Substitutions in a nanobody designed against ICEBs1 excisionase

The target is the bacterial ICEBs1 excisionase: MEKSKKMYVTAEEAAEMLGVSTGYAYKIIRGLNEELKVKGYRTICGKVPTKYFKEKFYGLTVTV

The starting binder is a nanobody (VHH): QLQLVESGGGLVQPGGSLRLSCEASGFTSSKNIDAWYRQAPGKQRELVAFINHRDSIYYADSVKGRFTISRDNAKNTVYLQMNSLRPEDTAIYYCAKLNDVGGEYLRFYWGKGTPVTVSS

In silico complex, binder last:
């Protein structure tokens, strides 16, 4: 079943995708979650919504 | 003030070359991810290339083999060498920096963009 999509990117996944250490990926994710908190979204420690991660690193626009 | 200023854009014929520069000022950390993005009219902004804080490099498939990202930390400058340019490379090119501002997390900073037009 290849149609399931992950809702969140973890620090380990972000590290692999960006070629950085897991510790550095946590700093990246914290920064993205701070932006989301400013926008009024609730966040989960240690992970970031996949759509937001892709928007920041791949230029995808998230539509409501 | 934290600033990123792009330069080097312009009009060029297909097959030509341009070198973009992104000069950073006001940043205190050298451990960054530096990136180039581009946005063509009517399109979403897309990642072109990045160089991470460990000097590993990523290129989008559409530019691989033609574009080269590099940086000079002593000058706080990131470069994008663009060779074999094609009309589809026409876009506003933005540099971006993911920088450690407080030790707890990294923050994105964006330049204002430099236009590149590839026209026959």
């Amino acid at each position: 079943m290849e149609k399931s999509k992950k809702m969140y990117v973890t620090a380990e996944e972000a590290a692999e995708m960006l070629g950085v250490s897991t510790g550095y990926a946590y700093k990246i994710i914290r920064g993205l979650n701070e932006e989301l908190k400013v926008k009024g979204y609730r966040t989960i420690c240690g992970k970031v919504p996949t759509k937001y991660f892709k928007e920041k690193f791949y230029g995808l626009t998230v539509t409501v | 003030q934290l600033q990123l200023v792009e330069s080097g854009g312009g009009l060029v014929q297909p097959g030509g070359s341009l070198r973009l520069s992104c000069e950073a000022s006001g940043f205190t950390s050298s451990k960054n991810i530096d990136a180039w993005y581009r946005q063509a009219p009517g399109k979403q902004r897309e990642l072109v290339a990045f160089i991470n804080h460990r000097d590993s490099i990523y290129y989008a498939d559409s530019v691989k083999g033609r574009f080269t990202i590099s940086r000079d930390n002593a000058k706080n400058t990131v470069y994008l060498q663009m060779n074999s340019l094609r009309p589809e490379d026409t876009a506003i090119y933005y540099c971006a920096k993911l920088n450690d501002v407080g030790g707890e997390y990294l923050r994105f900073y964006w330049g204002k963009g430099t236009p590149v037009t590839v026209s026959s």

The site covers target L18 to E35 and E55 to T61, both partly helical and partly loop. Numbering is sequential along each chain, with no antibody scheme. Substituted positions are always the binder's, and the residues they touch are the target's. Every structure and effect on binding here is computed, not measured. Each trial is built on and compared with the parent sequence, the best design so far.

Trial 1 makes K to N at position 31 in CDR1 and L to V at position 106 in CDR3. The K31 backbone hydrogen bonds to target Y24, while L106 lies against Y24, K27 and I28 and pairs backbones with K27. The variant is predicted to associate more readily and becomes the parent sequence. Those contacts survive, N31 adds packing on Y24, and hydrogen bonds appear from the binder's L98 backbone to Y24 and from its Y105 to E34. Shorter side chains may seat better here, though neither substitution can be credited alone.

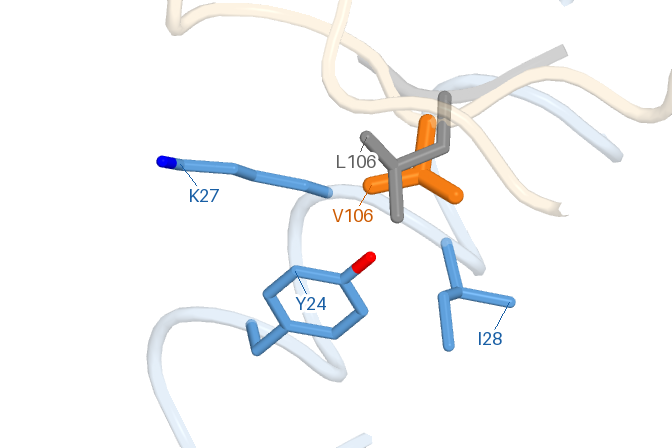
L to V at position 106, with the old side chain gray, the new one orange, and target Y24, K27 and I28 blue. Each close-up shows one of several predicted models, with close polar atoms joined by dashes; the text goes by what most predictions agree on, which may be fewer bonds.

Trial 2 makes F to A at position 108 in CDR3, where the ring rests against target L32, K56 and F57. The modelled interaction is greatly weakened. No reliable pose emerges, probably because a methyl group cannot cover this largely nonpolar patch.

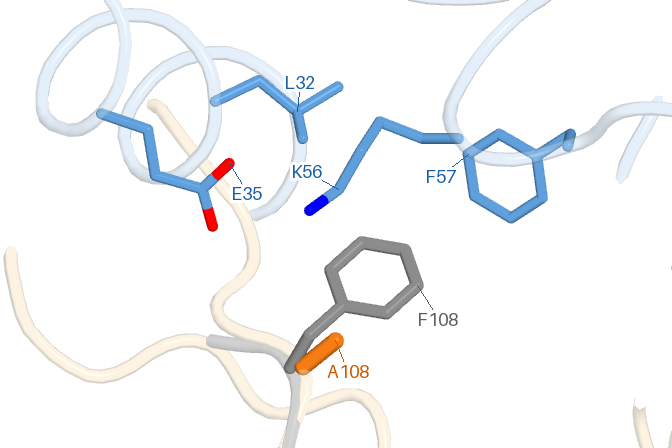
F to A at position 108, overlaid on the parent pose, with target L32, E35, K56 and F57.

Trial 3 pairs N to W at position 52 in CDR2 with F to L at position 108. N52 hydrogen bonds to the target backbone at L18 and G19 and touches V20, and F108 covers the same patch as before. The predicted consequence is a large loss in complex formation. The pose is uncertain. Tryptophan may be unable to mimic the small amide, and leucine may fill less than the ring.

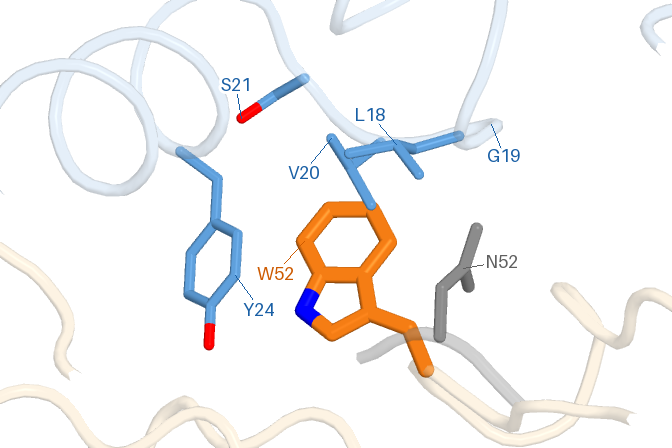
N to W at position 52, with target L18, G19 and V20.

Trial 4 makes H to N at position 53 in CDR2, where histidine touches target V20 and Y24. The binder is expected to bind more avidly, and N53 is carried forward. Asparagine touches only Y24, and binder Y105 loses its contacts with E34, so the contacts do not explain the gain.

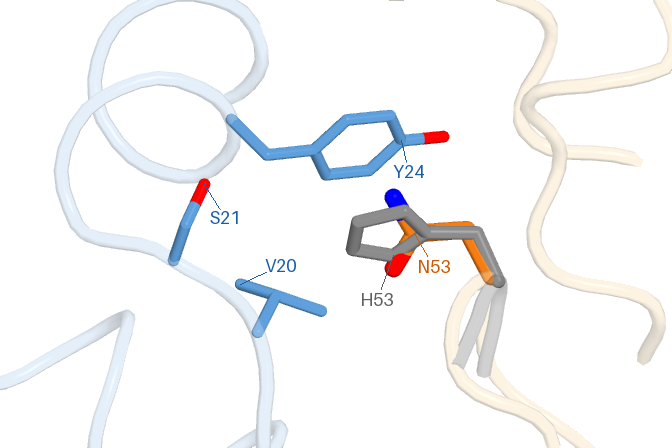
H to N at position 53, with target V20, S21 and Y24.

Trial 5 makes F to Y at position 108, on the ring facing target L32, K56 and F57. The computed outcome is a large loss of binding. Tyrosine keeps L32 and F57 but drops K56, while binder D100 and Y105 gain packing on Y24 and E34, respectively. The added hydroxyl is plausibly too polar or too bulky for this spot.

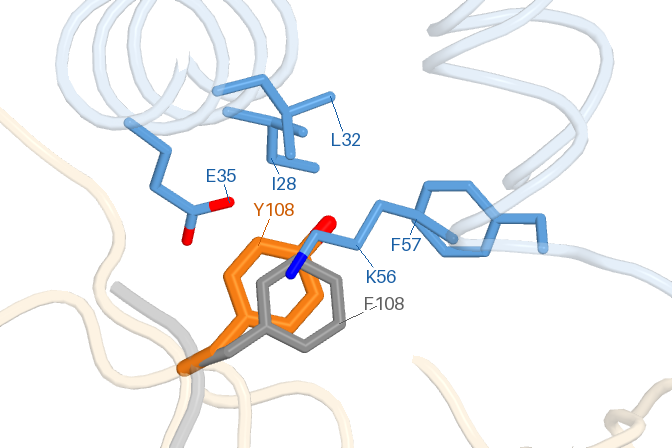
F to Y at position 108, with target L32, K56 and F57.

Trial 6 combines N to S at position 52, E to D at position 104 and V to Y at position 106. N52 bonds to the target backbone at L18 and G19, the E104 backbone in CDR3 bonds to R30, and V106 sits against Y24, K27 and I28. Predicted affinity drops sharply. There is no trustworthy pose to inspect, but serine may fall short of its partners and tyrosine may crowd the helix.

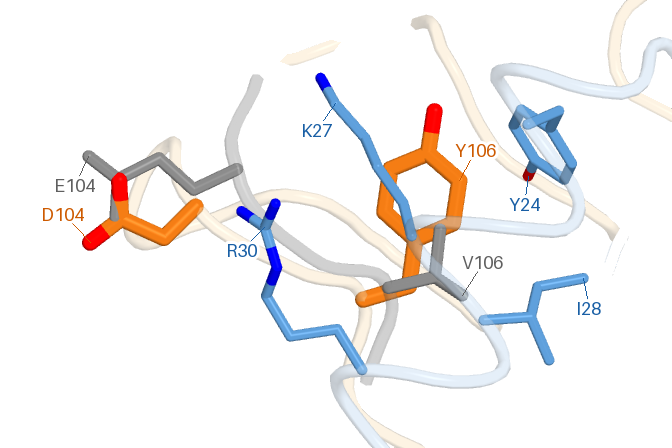
V to Y at position 106 and E to D at position 104, with target Y24, K27, I28 and R30.

Trial 7 makes Y to F at position 58 in CDR2 and L to F at position 98 in CDR3. Binder Y58 hydrogen bonds to the target backbone at G59 and T61 and touches L60, while L98 touches F57 and bonds through its backbone to Y24. The variant is predicted to associate less readily. F58 keeps only L60. F98 adds K56, but binder F108 loses L32 and F57, suggesting that the new ring at 98 displaces it.

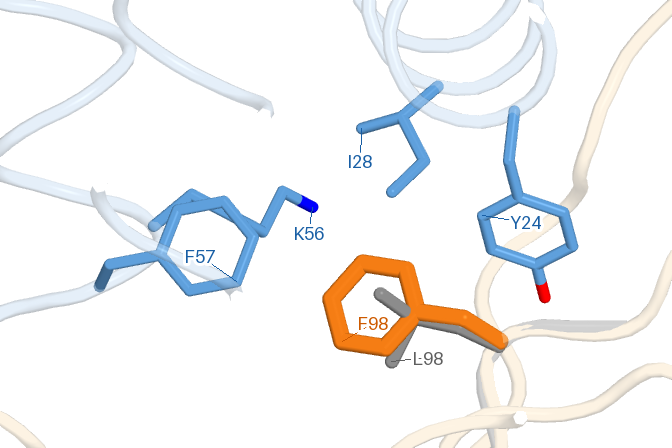
L to F at position 98, with target Y24, I28, K56 and F57.

Trial 8 makes Y to G at position 58 and Y to F at position 105. The first tyrosine meets target G59 to T61, and the second, in CDR3, lies on R30 and G31. The modelled interaction is weakened. F105 keeps both contacts, whereas G58 has no stable partner, so lost packing on L60 or a looser backbone is the likelier cause.

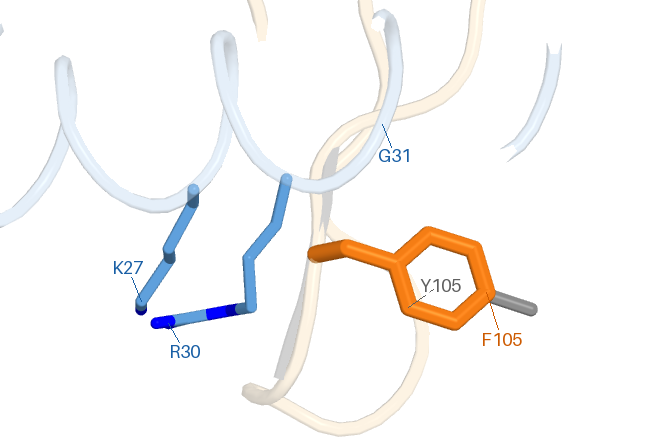
Y to F at position 105, with target K27, R30 and G31.

Trial 9 combines D to Q at position 100, Y to W at position 105 and V to Y at position 106, all in CDR3. D100 forms a salt bridge with target K27, Y105 touches R30 and G31, and V106 touches Y24, K27 and I28. The predicted consequence is a large loss in complex formation. No pose is dependable. Removing the charge and adding bulk against the helix could both contribute.

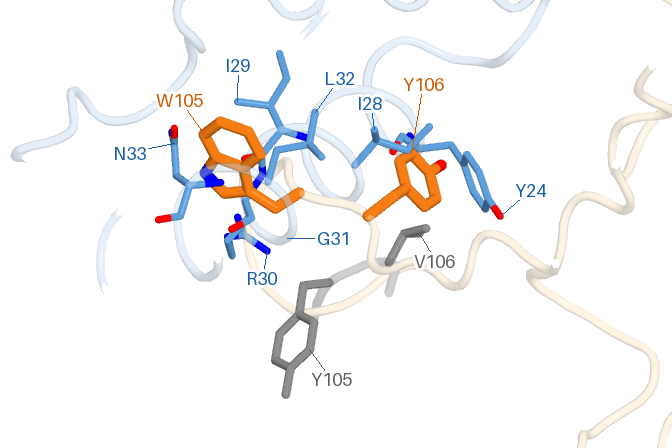
V to Y at position 106 and Y to W at position 105, overlaid on the parent pose, with target Y24, I28, R30 and G31.

Trial 10 makes N to H at position 31 and E to K at position 104. Their backbones bond to target Y24 and R30, respectively, and N31 also packs against Y24. The binder is expected to bind less avidly. Both hydrogen bonds persist, but H31 loses the packing. That may matter, as may placing a positive lysine near R30.

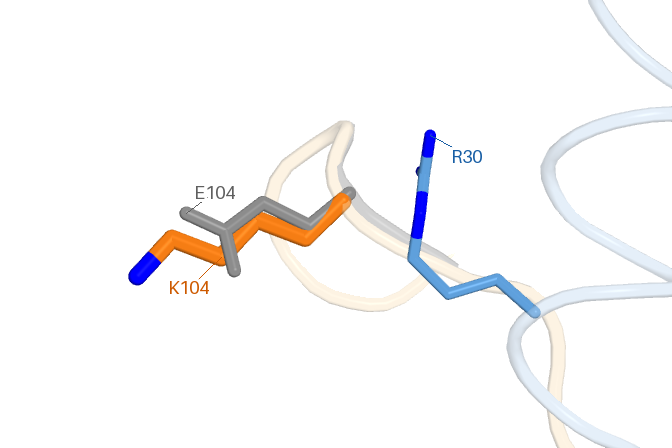
E to K at position 104, with target R30.

Trial 11 combines I to L at position 33 in CDR1, F to Y at position 50 in CDR2 and F to Y at position 108. I33 touches target Y24, F50 touches L18, and F108 touches L32, K56 and F57. The computed outcome is a large loss of binding, with no reliable pose. Y108 was very costly alone, so the other two substitutions cannot be judged.

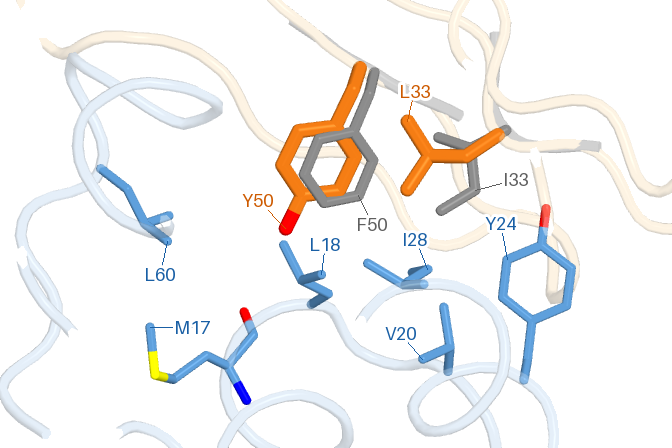
F to Y at position 50 and I to L at position 33, with target L18, V20 and Y24.

Trial 12 combines N to M at position 53, D to W at position 100 and V to Y at position 106. N53 touches target Y24, D100 pairs with K27, and V106 meets both of those and I28. Predicted affinity falls steeply, and the binder cannot be placed with confidence. An uncharged position 100 and a bulky position 106 are again plausible causes.

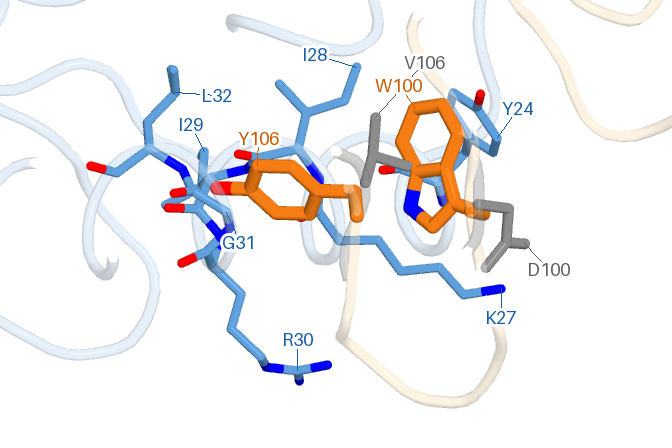
V to Y at position 106 and D to W at position 100, overlaid on the parent pose, with target Y24, K27 and I28.

Trial 13 combines F to Y at position 50, E to A at position 104 and F to S at position 108. The old residues meet target L18, R30 and the patch around F57, respectively. The variant is predicted to associate far less readily. Its pose is unresolved, but given the alanine result, losing the ring at 108 could be enough.

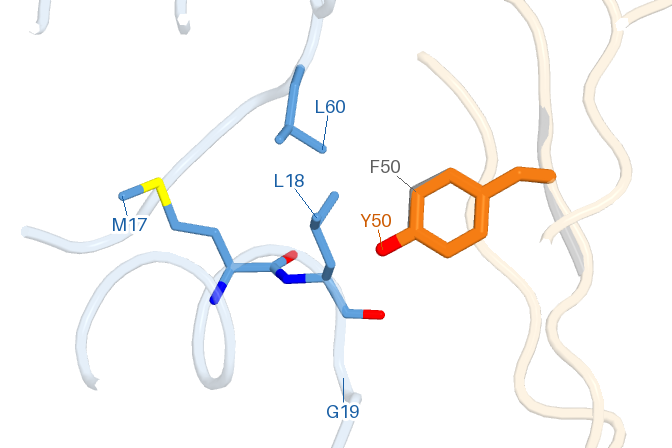
F to Y at position 50, overlaid on the parent pose, with target M17, L18, G19 and L60.

Trial 14 makes T to I at position 28 in CDR1 and Y to K at position 58. T28 has no consistent target contact, while binder Y58 engages G59 to T61. The modelled interaction is weakened. The isoleucine finds no partner either, and K58 keeps L60 without the hydrogen bonds, though binder L98 gains contact with target I28. A flexible, charged lysine may cover L60 less well than a ring.

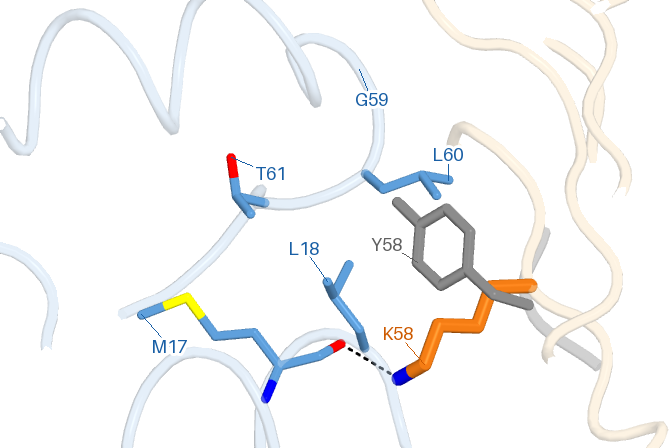
Y to K at position 58, with target G59, L60 and T61.

Trial 15 makes N to Y at position 53 and F to Y at position 108. N53 touches target Y24, and F108 touches L32, K56 and F57. The predicted consequence is a large loss in complex formation. Y108 keeps those partners, Y53 adds V20 and hydrogen bonds to S21, and binder I33 and Y37 gain contacts. However, framework residues Q44, E46 and L47 let go of target Y58. Accommodating the hydroxyl at 108 may shift the binder, though Y53 could contribute.

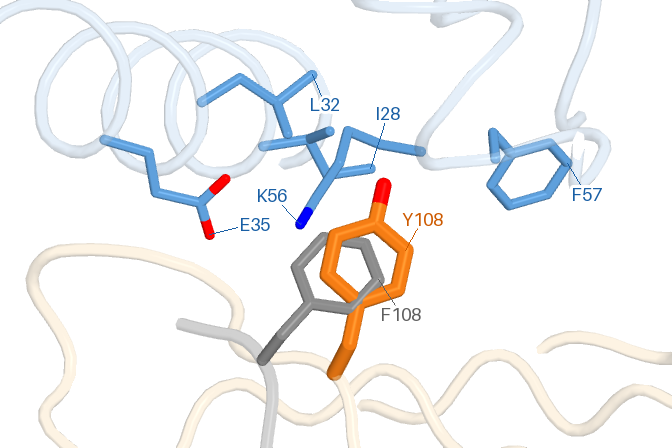
F to Y at position 108, with target I28, L32, E35, K56 and F57.

Trial 16 combines Y to F at position 58, D to E at position 100 and Y to L at position 105. The old residues meet target G59 to T61, K27, and R30 with G31, respectively. The binder is expected to bind more avidly, and all three substitutions are kept. F58 retains L60 without the hydrogen bonds, L105 touches only R30, and E100 keeps the salt bridge while adding packing on K27. Glutamate's extra methylene may help, but its effect is not isolated.

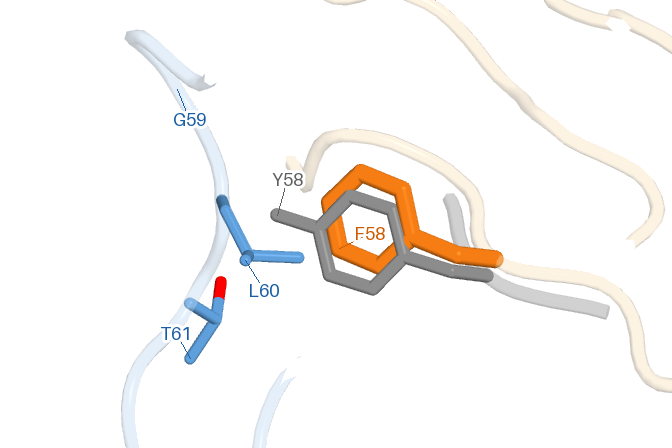
Y to F at position 58, with target G59, L60 and T61.

The best design overall carries N31, N53, F58, E100, L105 and V106. It has a confidently modelled interface and is predicted to bind far better than the start: QLQLVESGGGLVQPGGSLRLSCEASGFTSSNNIDAWYRQAPGKQRELVAFINNRDSIFYADSVKGRFTISRDNAKNTVYLQMNSLRPEDTAIYYCAKLNEVGGELVRFYWGKGTPVTVSS

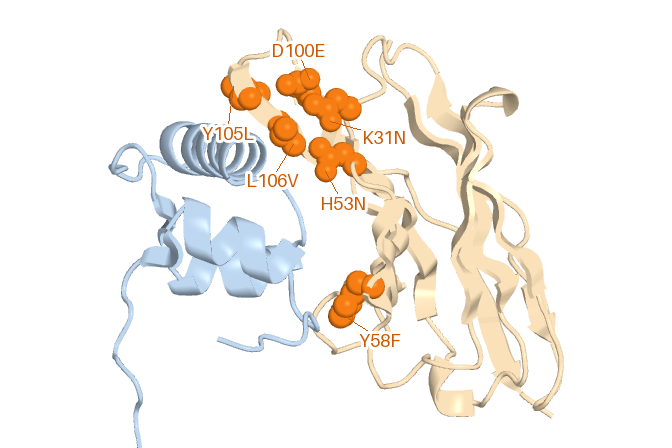
The final complex, with the target pale blue, the binder pale orange, and side chains that differ from the start as orange spheres.

Against this target, the predictions most clearly favor phenylalanine at binder position 108, facing target L32, K56 and F57. Alanine or tyrosine there is enough for a large predicted loss. Along the target helix bearing Y24 and K27, they favor asparagine at binder position 53 and, on evidence from combined substitutions, asparagine at 31, a compact valine at 106 and an acidic side chain at 100. Position 58 seems to need a ring against target L60 but can spare the hydroxyl, and leucine serves at 105.

The favored design also keeps binder I33, F50 and L98 as nonpolar contacts, N52 bonded to the target backbone, and the framework against target Y58. Tyrosine at 106, phenylalanine at 98 and replacements for N52 or E104 appear only in variants predicted to bind worse, so they are sensible to avoid, although none is tested alone.